Biochemist: A lone tyrosine stands among the charged side chains of this helical site. The target is a Ner winged helix-turn-helix DNA-binding domain-containing protein from Rhodobacterales.

Its sequence is: MQDLRERHLKTKYELQRAGSSFNEIARELGLSHSTVLSVSNSRSVSAKVQARIAEKIGVHPAEIWPERYPEYKGDPE

The starting 72-residue minibinder is: FNDEEEFMSDFEIDQWITTLETTISTLPPTTDPSDVEDLIELRQIFKRRKGKGKVPKWAKDRAVWLIKKLTA

This is the structural model for those sequences.
């Protein structure tokens, strides 16, 4: 089931567990908080923002947004 | 990405839905709107899992944490 709101909340949770936040990512990239939220909610696309979110969590971006990286196999776990 | 799931009966899922609904309805009007939105989404997550016998562990962990934060 692909629910964009559920995925966004999971991403927020995983960032918090990793000791980070959408605000920190926005600050690091020089973007607004709302811009980063829009990317997490899939209202806009940014490989740069997606890569930074995934880096903080410790996964490949395709594990969060598989529709954006169709050729990535991913970890089968 | 964390795919851990916790086994949970429909009865227990209904209890979680009720707990989330009660929390939402008793929050002060000064509550951070993003926290209210997160509680609402958690309720929907539990609802979508009725009949499945399991819920995402992260969703239960987040519900516990958020309820504690907001009612402490």
């Amino acid at each position: 089931m692909q629910d964009l709101r559920e995925r966004h909340l999971k991403t927020k949770y995983e960032l918090q567990r990793a000791g980070s936040s959408f605000n920190e990512i926005a600050r690091e990239l020089g973007l607004s908080h709302s811009t980063v939220l829009s990317v997490s909610n899939s209202r806009s696309v940014s490989a740069k923002v997606q890569a930074r979110i995934a880096e903080k969590i410790g996964v490949h971006p395709a594990e969060i947004w598989p529709e954006r990286y169709p050729e990535y196999k991913g970890d089968p776990e | 990405f964390n795919d851990e799931e916790e086994f949970m009966s429909d009865f227990e899922i209904d209890q979680w839905i009720t707990t989330l609904e009660t929390t939402i309805s008793t929050l002060p009007p000064t509550t951070d709107p993003s926290d209210v939105e997160d509680l609402i989404e958690l309720r929907q997550i539990f609802k979508r899992r009725k009949g499945k016998g399991k819920v995402p562990k992260w969703a239960k962990d987040r519900a516990v944490w958020l309820i504690k934060k907001l009612t402490a």

Structural biologist: Every structure here is predicted, and every binding outcome is computed from those structures rather than measured. Each step edits the template, meaning the best binder so far.

Biochemist: What does R to Y at position 48 do?

Structural biologist: Binder R48, in helix 2, forms a salt bridge with target E6. Predicted affinity decreases. The tyrosine rests against target Q2 instead, and the lost charge pair is the likely cost.

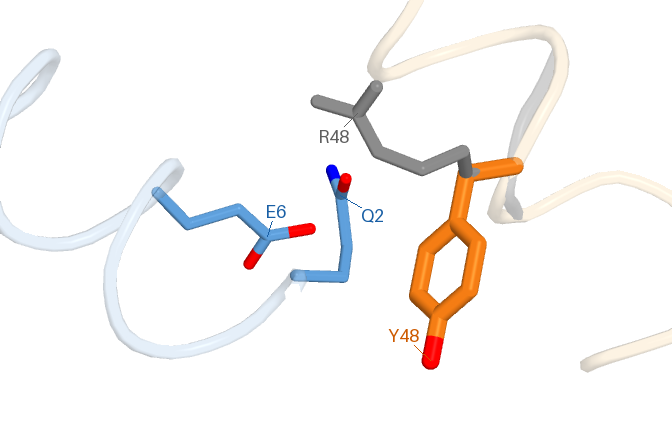
R to Y at position 48, overlaid on the new pose, with the old side chain gray, the new orange, and target Q2 and E6 blue. Here and below, any dashes link polar atoms that lie close in one sampled model; the text goes by what most predictions agree on, which may be fewer bonds.

Biochemist: And F to E at position 1?

Structural biologist: Binder F1, in a loop, contacts target K10, E14, E63 and I64. Predicted affinity holds steady. Glutamate finds no lasting partner, so the ring's contacts seem dispensable.

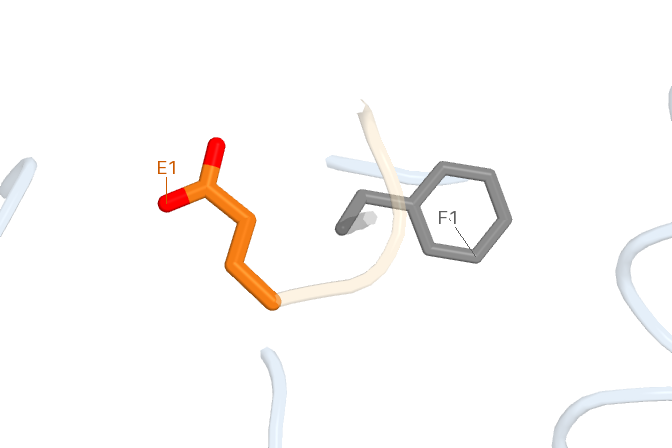
F to E at position 1, overlaid on the new pose.

Biochemist: What about R to Y at position 48 with W to L at position 58?

Structural biologist: Binder R48 pairs with target E6, while W58, in helix 3, lies against target E6, L9, K10 and Y13. The combination is computed to be unfavorable. Tyrosine meets target D3, and leucine keeps the tryptophan's partners except E6. Losing contact with E6 may matter, but the leucine's share is unclear.

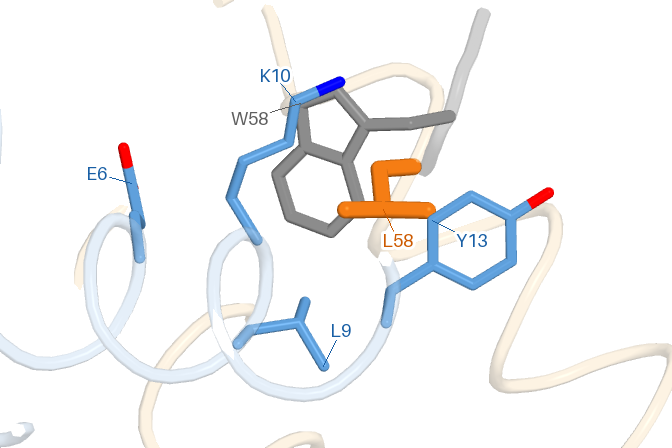
W to L at position 58, with target E6, L9, K10 and Y13.

Biochemist: How does I to N at position 45 fare?

Structural biologist: Binder I45, in helix 2, sits against target E6. Predicted affinity decreases sharply, and no reliable bound arrangement emerges. Nonpolar packing here probably supports the interface.

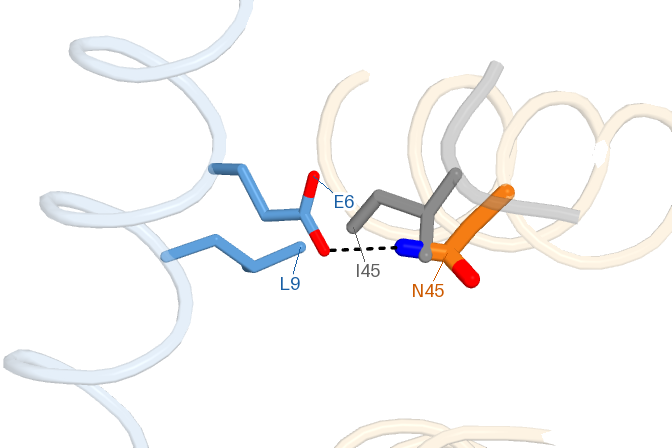
I to N at position 45, with target E6 and L9.

Biochemist: And W to N at position 58?

Structural biologist: The tryptophan spans target E6, L9, K10 and Y13. This edit is predicted to impair binding severely, leaving the binder's placement uncertain. A small amide presumably cannot cover that surface.

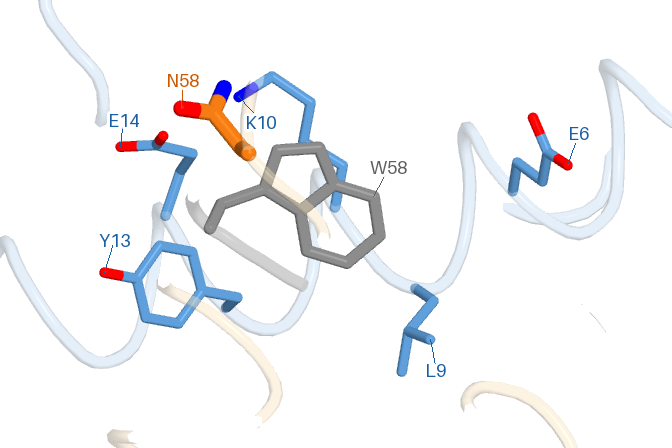
W to N at position 58, with target E6, L9, K10, Y13 and E14.

Biochemist: What of W to Y at position 58?

Structural biologist: The same tryptophan contacts are at stake, and the edit is computed to be strongly unfavorable. No dependable complex appears, suggesting that an aromatic ring alone is insufficient.

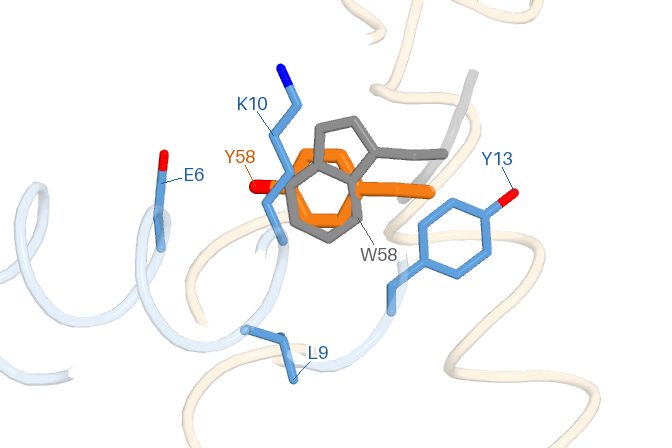
W to Y at position 58, with target E6, L9, K10 and Y13.

Biochemist: And W to Q at position 58?

Structural biologist: Again the tryptophan leaves that patch, and predicted affinity decreases greatly. The docking is too uncertain to interpret, but these variants point to a need for the broad indole ring.

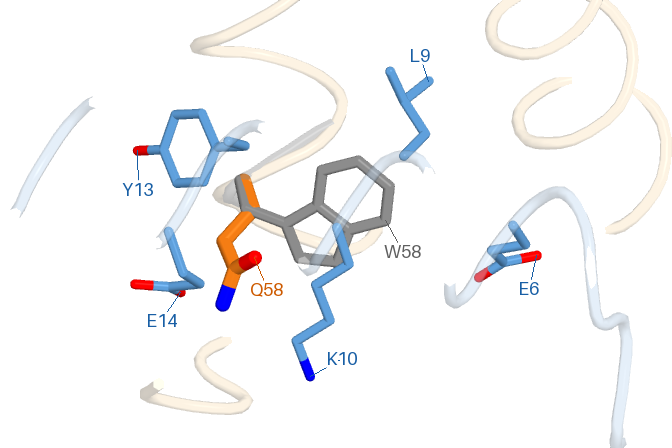
W to Q at position 58, overlaid on the earlier pose, with target E6, L9, K10, Y13 and E14.

Biochemist: What happens with R to Y at position 62?

Structural biologist: Binder R62, in helix 3, touches target Y13 and hydrogen-bonds to Q16. Predicted affinity increases, and this becomes the template. The new ring lies against target L9 and Y13, probably covering their nonpolar surfaces better than a flexible, charged chain.

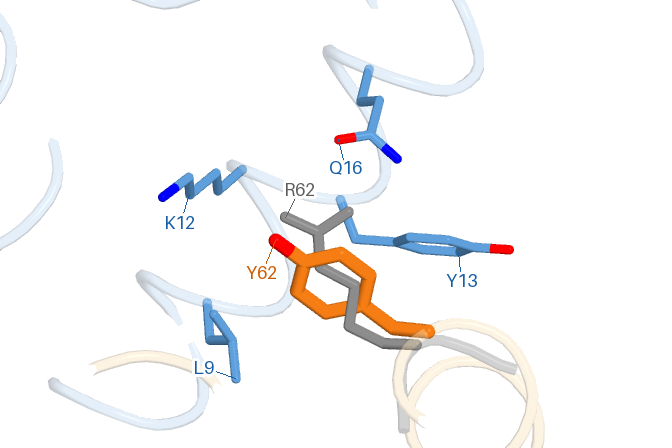
R to Y at position 62, with target L9, K12, Y13 and Q16.

Biochemist: And W to N at position 65?

Structural biologist: Binder W65, a turn further along, leans on target Q16. The edit is computed to be neutral, so the template stays. Asparagine hydrogen-bonds to target Y13, perhaps offsetting the lost packing.

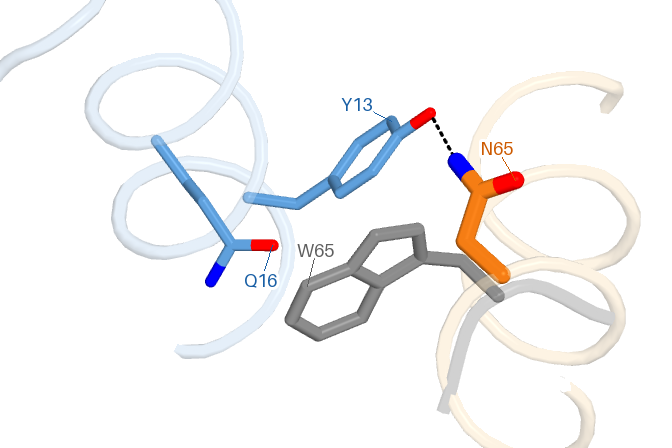
W to N at position 65, with target Y13 and Q16.

Biochemist: What about W to R at position 65?

Structural biologist: This replaces the same ring beside target Q16, and predicted affinity is essentially unchanged. Arginine touches target Y13 and hydrogen-bonds to Q16, so the position seems tolerant. The template keeps tryptophan.

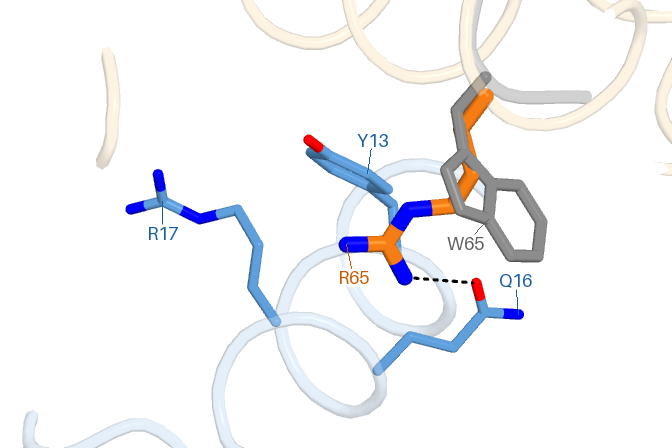
W to R at position 65, with target Y13, Q16 and R17.

Biochemist: How does D to S at position 38 fare?

Structural biologist: Binder D38, in helix 2, touches target L9 and forms a salt bridge with K12. The edit is predicted to improve binding and is carried forward. Serine hydrogen-bonds to target K12, as does binder S34 now, while binder D35 bonds to target Q16. The smaller side chain may let this stretch settle into a network worth more than the salt bridge.

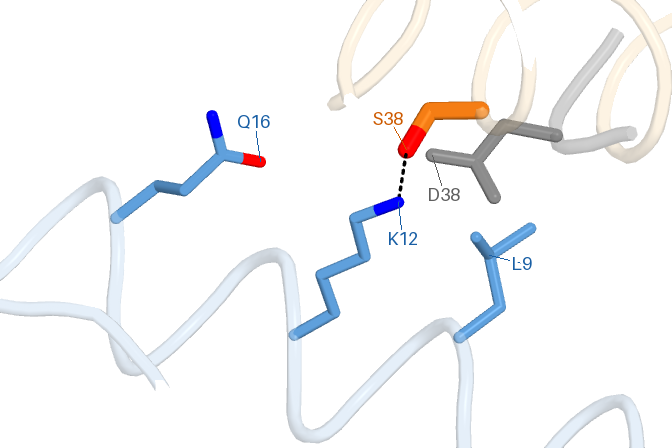
D to S at position 38, with target L9, K12 and Q16.

Biochemist: And N to S at position 2 with Y to F at position 62?

Structural biologist: Binder N2 makes a backbone hydrogen bond to target K10. In this template, binder Y62 contacts target L9, Y13 and Q16, hydrogen-bonding to the last. Together the edits are predicted to impair binding. Serine preserves the backbone bond, but phenylalanine and binder D35 both lose target Q16. That is a plausible cause, though this step cannot separate the edits.

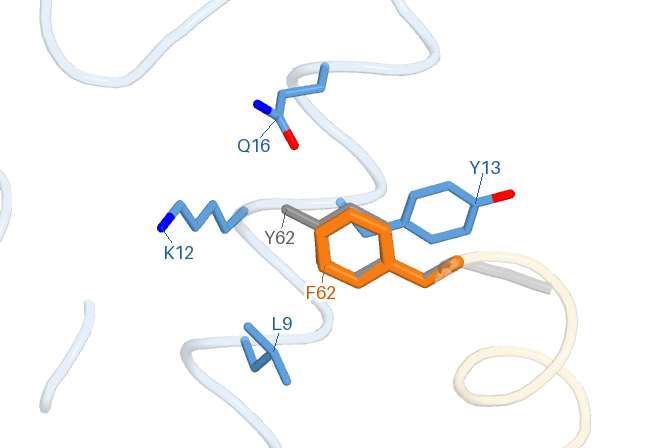
Y to F at position 62, with target L9, K12, Y13 and Q16.

Biochemist: What does D to N at position 3 do?

Structural biologist: Binder D3 has no stable partner in this template. Predicted affinity stays level, and the edit is not kept. Asparagine only grazes target K10, probably too lightly to matter.

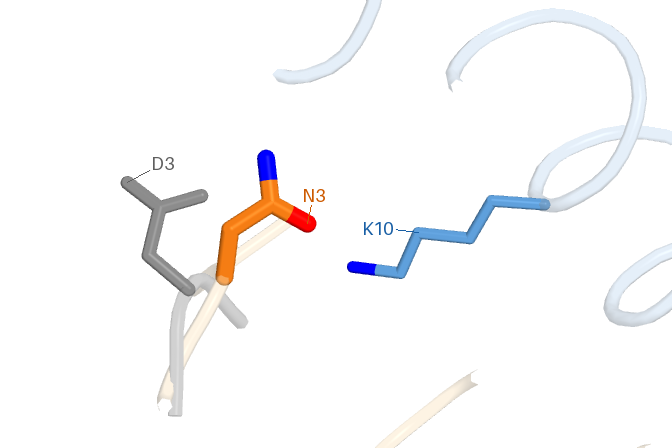
D to N at position 3, with target K10.

Biochemist: And Y to F at position 62 alone?

Structural biologist: The tyrosine covers target L9 and Y13 and bonds to Q16. Removing its hydroxyl is computed to be unfavorable. Phenylalanine retains L9 and Y13 but loses Q16, suggesting that the hydrogen bond contributes.

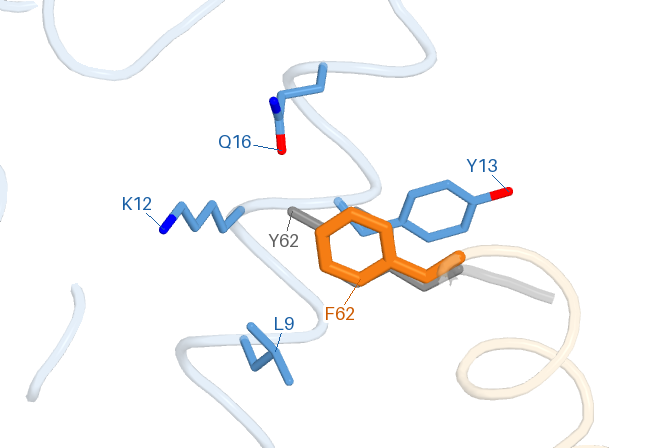
Y to F at position 62, with target L9, K12, Y13 and Q16.

Biochemist: What of W to F at position 65?

Structural biologist: Binder W65 now rests on target Y13 and Q16. Predicted binding is much the same, and the template stands. Phenylalanine reaches both, so a smaller ring apparently suffices.

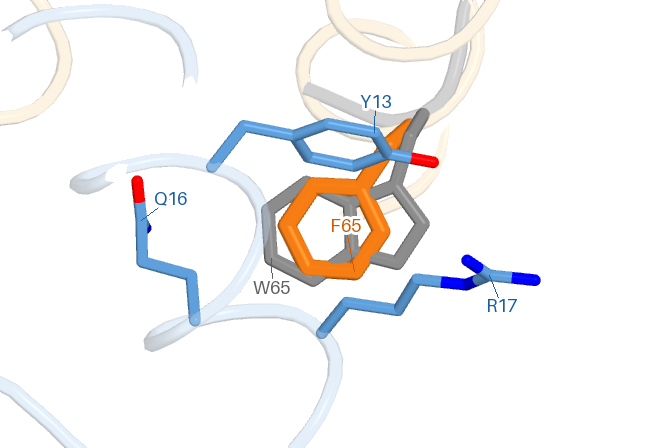
W to F at position 65, with target Y13, Q16 and R17.

Biochemist: And F to R at position 1 with K to R at position 50?

Structural biologist: Binder F1 touches target K10, T11, E14, I57 and I64, while K50, in a binder loop, has no regular partner. Predicted affinity increases, and both edits enter the template. Binder R1 forms a salt bridge with target E14, a hydrogen bond to T11 and a backbone bond to E63, despite the like charge of nearby K10. Binder D3 pairs with target K10 again, and binder R50 stays unengaged. The contacts suggest position 1, but neither edit is tested alone.

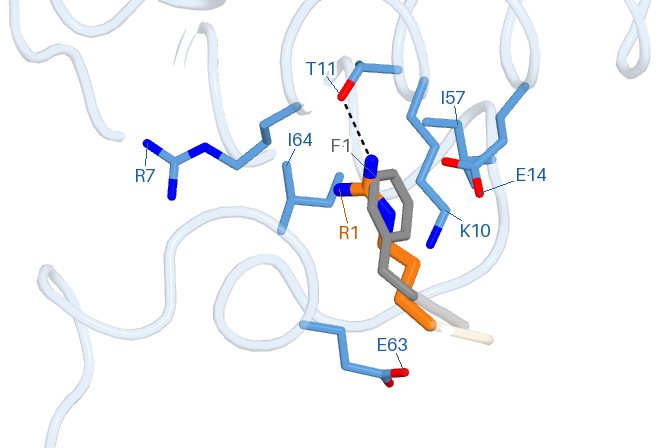
F to R at position 1, with target K10, T11, E14, E63 and I64 among the residues drawn.

Biochemist: What about V to E at position 64?

Structural biologist: Binder V64, in helix 3, makes no sustained target contact. The edit is computed to be neutral and is left out. Glutamate finds no partner either, which likely explains it.

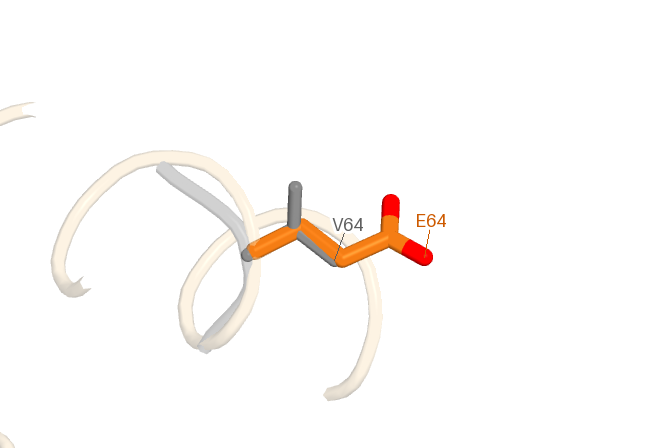
V to E at position 64.

Biochemist: And R to K at position 48?

Structural biologist: Binder R48 hydrogen-bonds to target Q2 and pairs with E6. Predicted affinity hardly moves, so arginine stays. Lysine forms salt bridges with target D3 and E6, while binder R49 loses its own to E6. Either positive side chain seems adequate.

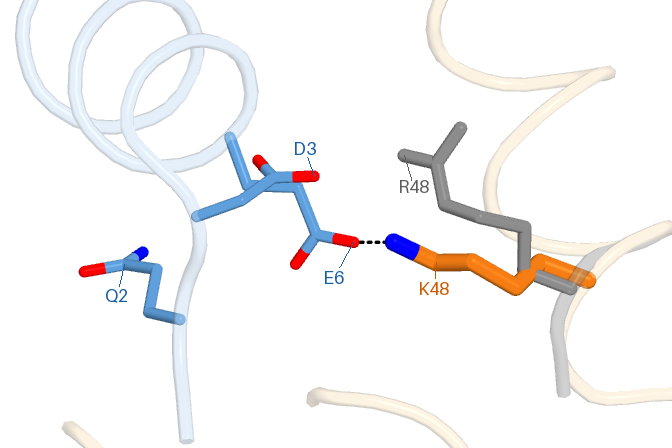
R to K at position 48, with target Q2, D3 and E6.

Biochemist: Which design is best overall?

Structural biologist: It carries R to Y at position 62, D to S at position 38, F to R at position 1 and K to R at position 50. Predicted affinity increases greatly over the start, and the interface is modelled with confidence.

Its sequence is: RNDEEEFMSDFEIDQWITTLETTISTLPPTTDPSDVESLIELRQIFKRRRGKGKVPKWAKDYAVWLIKKLTA

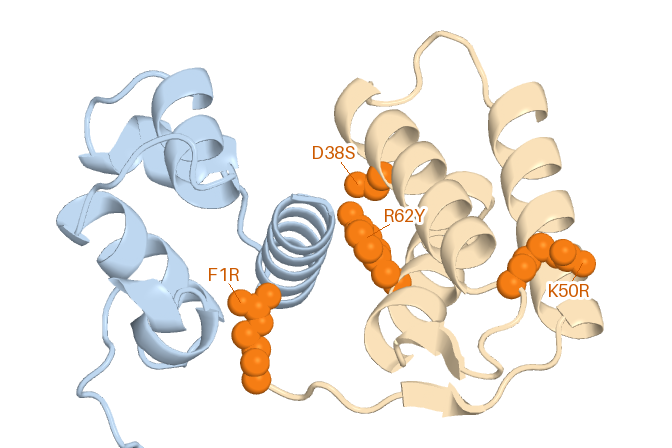
The final complex, with the target pale blue, the binder pale orange, and side chains that differ from the start as orange spheres.

Biochemist: So what does this target want from a binder?

Structural biologist: The predictions favor a nonpolar center, with binder I45 and W58 against the target helix bearing E6, L9 and K10. Beside them they favor tyrosine at position 62, its ring on target L9 and Y13 and its hydroxyl available to Q16.

Around that center, they prefer a positive charge at position 48 for target E6, and serine over aspartate at position 38 near target K12. Arginine at position 1, facing target E14, is favored in company with arginine at position 50. Binder positions 3, 64 and 65 tolerate the edits tried.

The predictions argue against replacing W58, even with tyrosine, putting asparagine at position 45, trading the charge at position 48 for a ring, or removing the hydroxyl at position 62.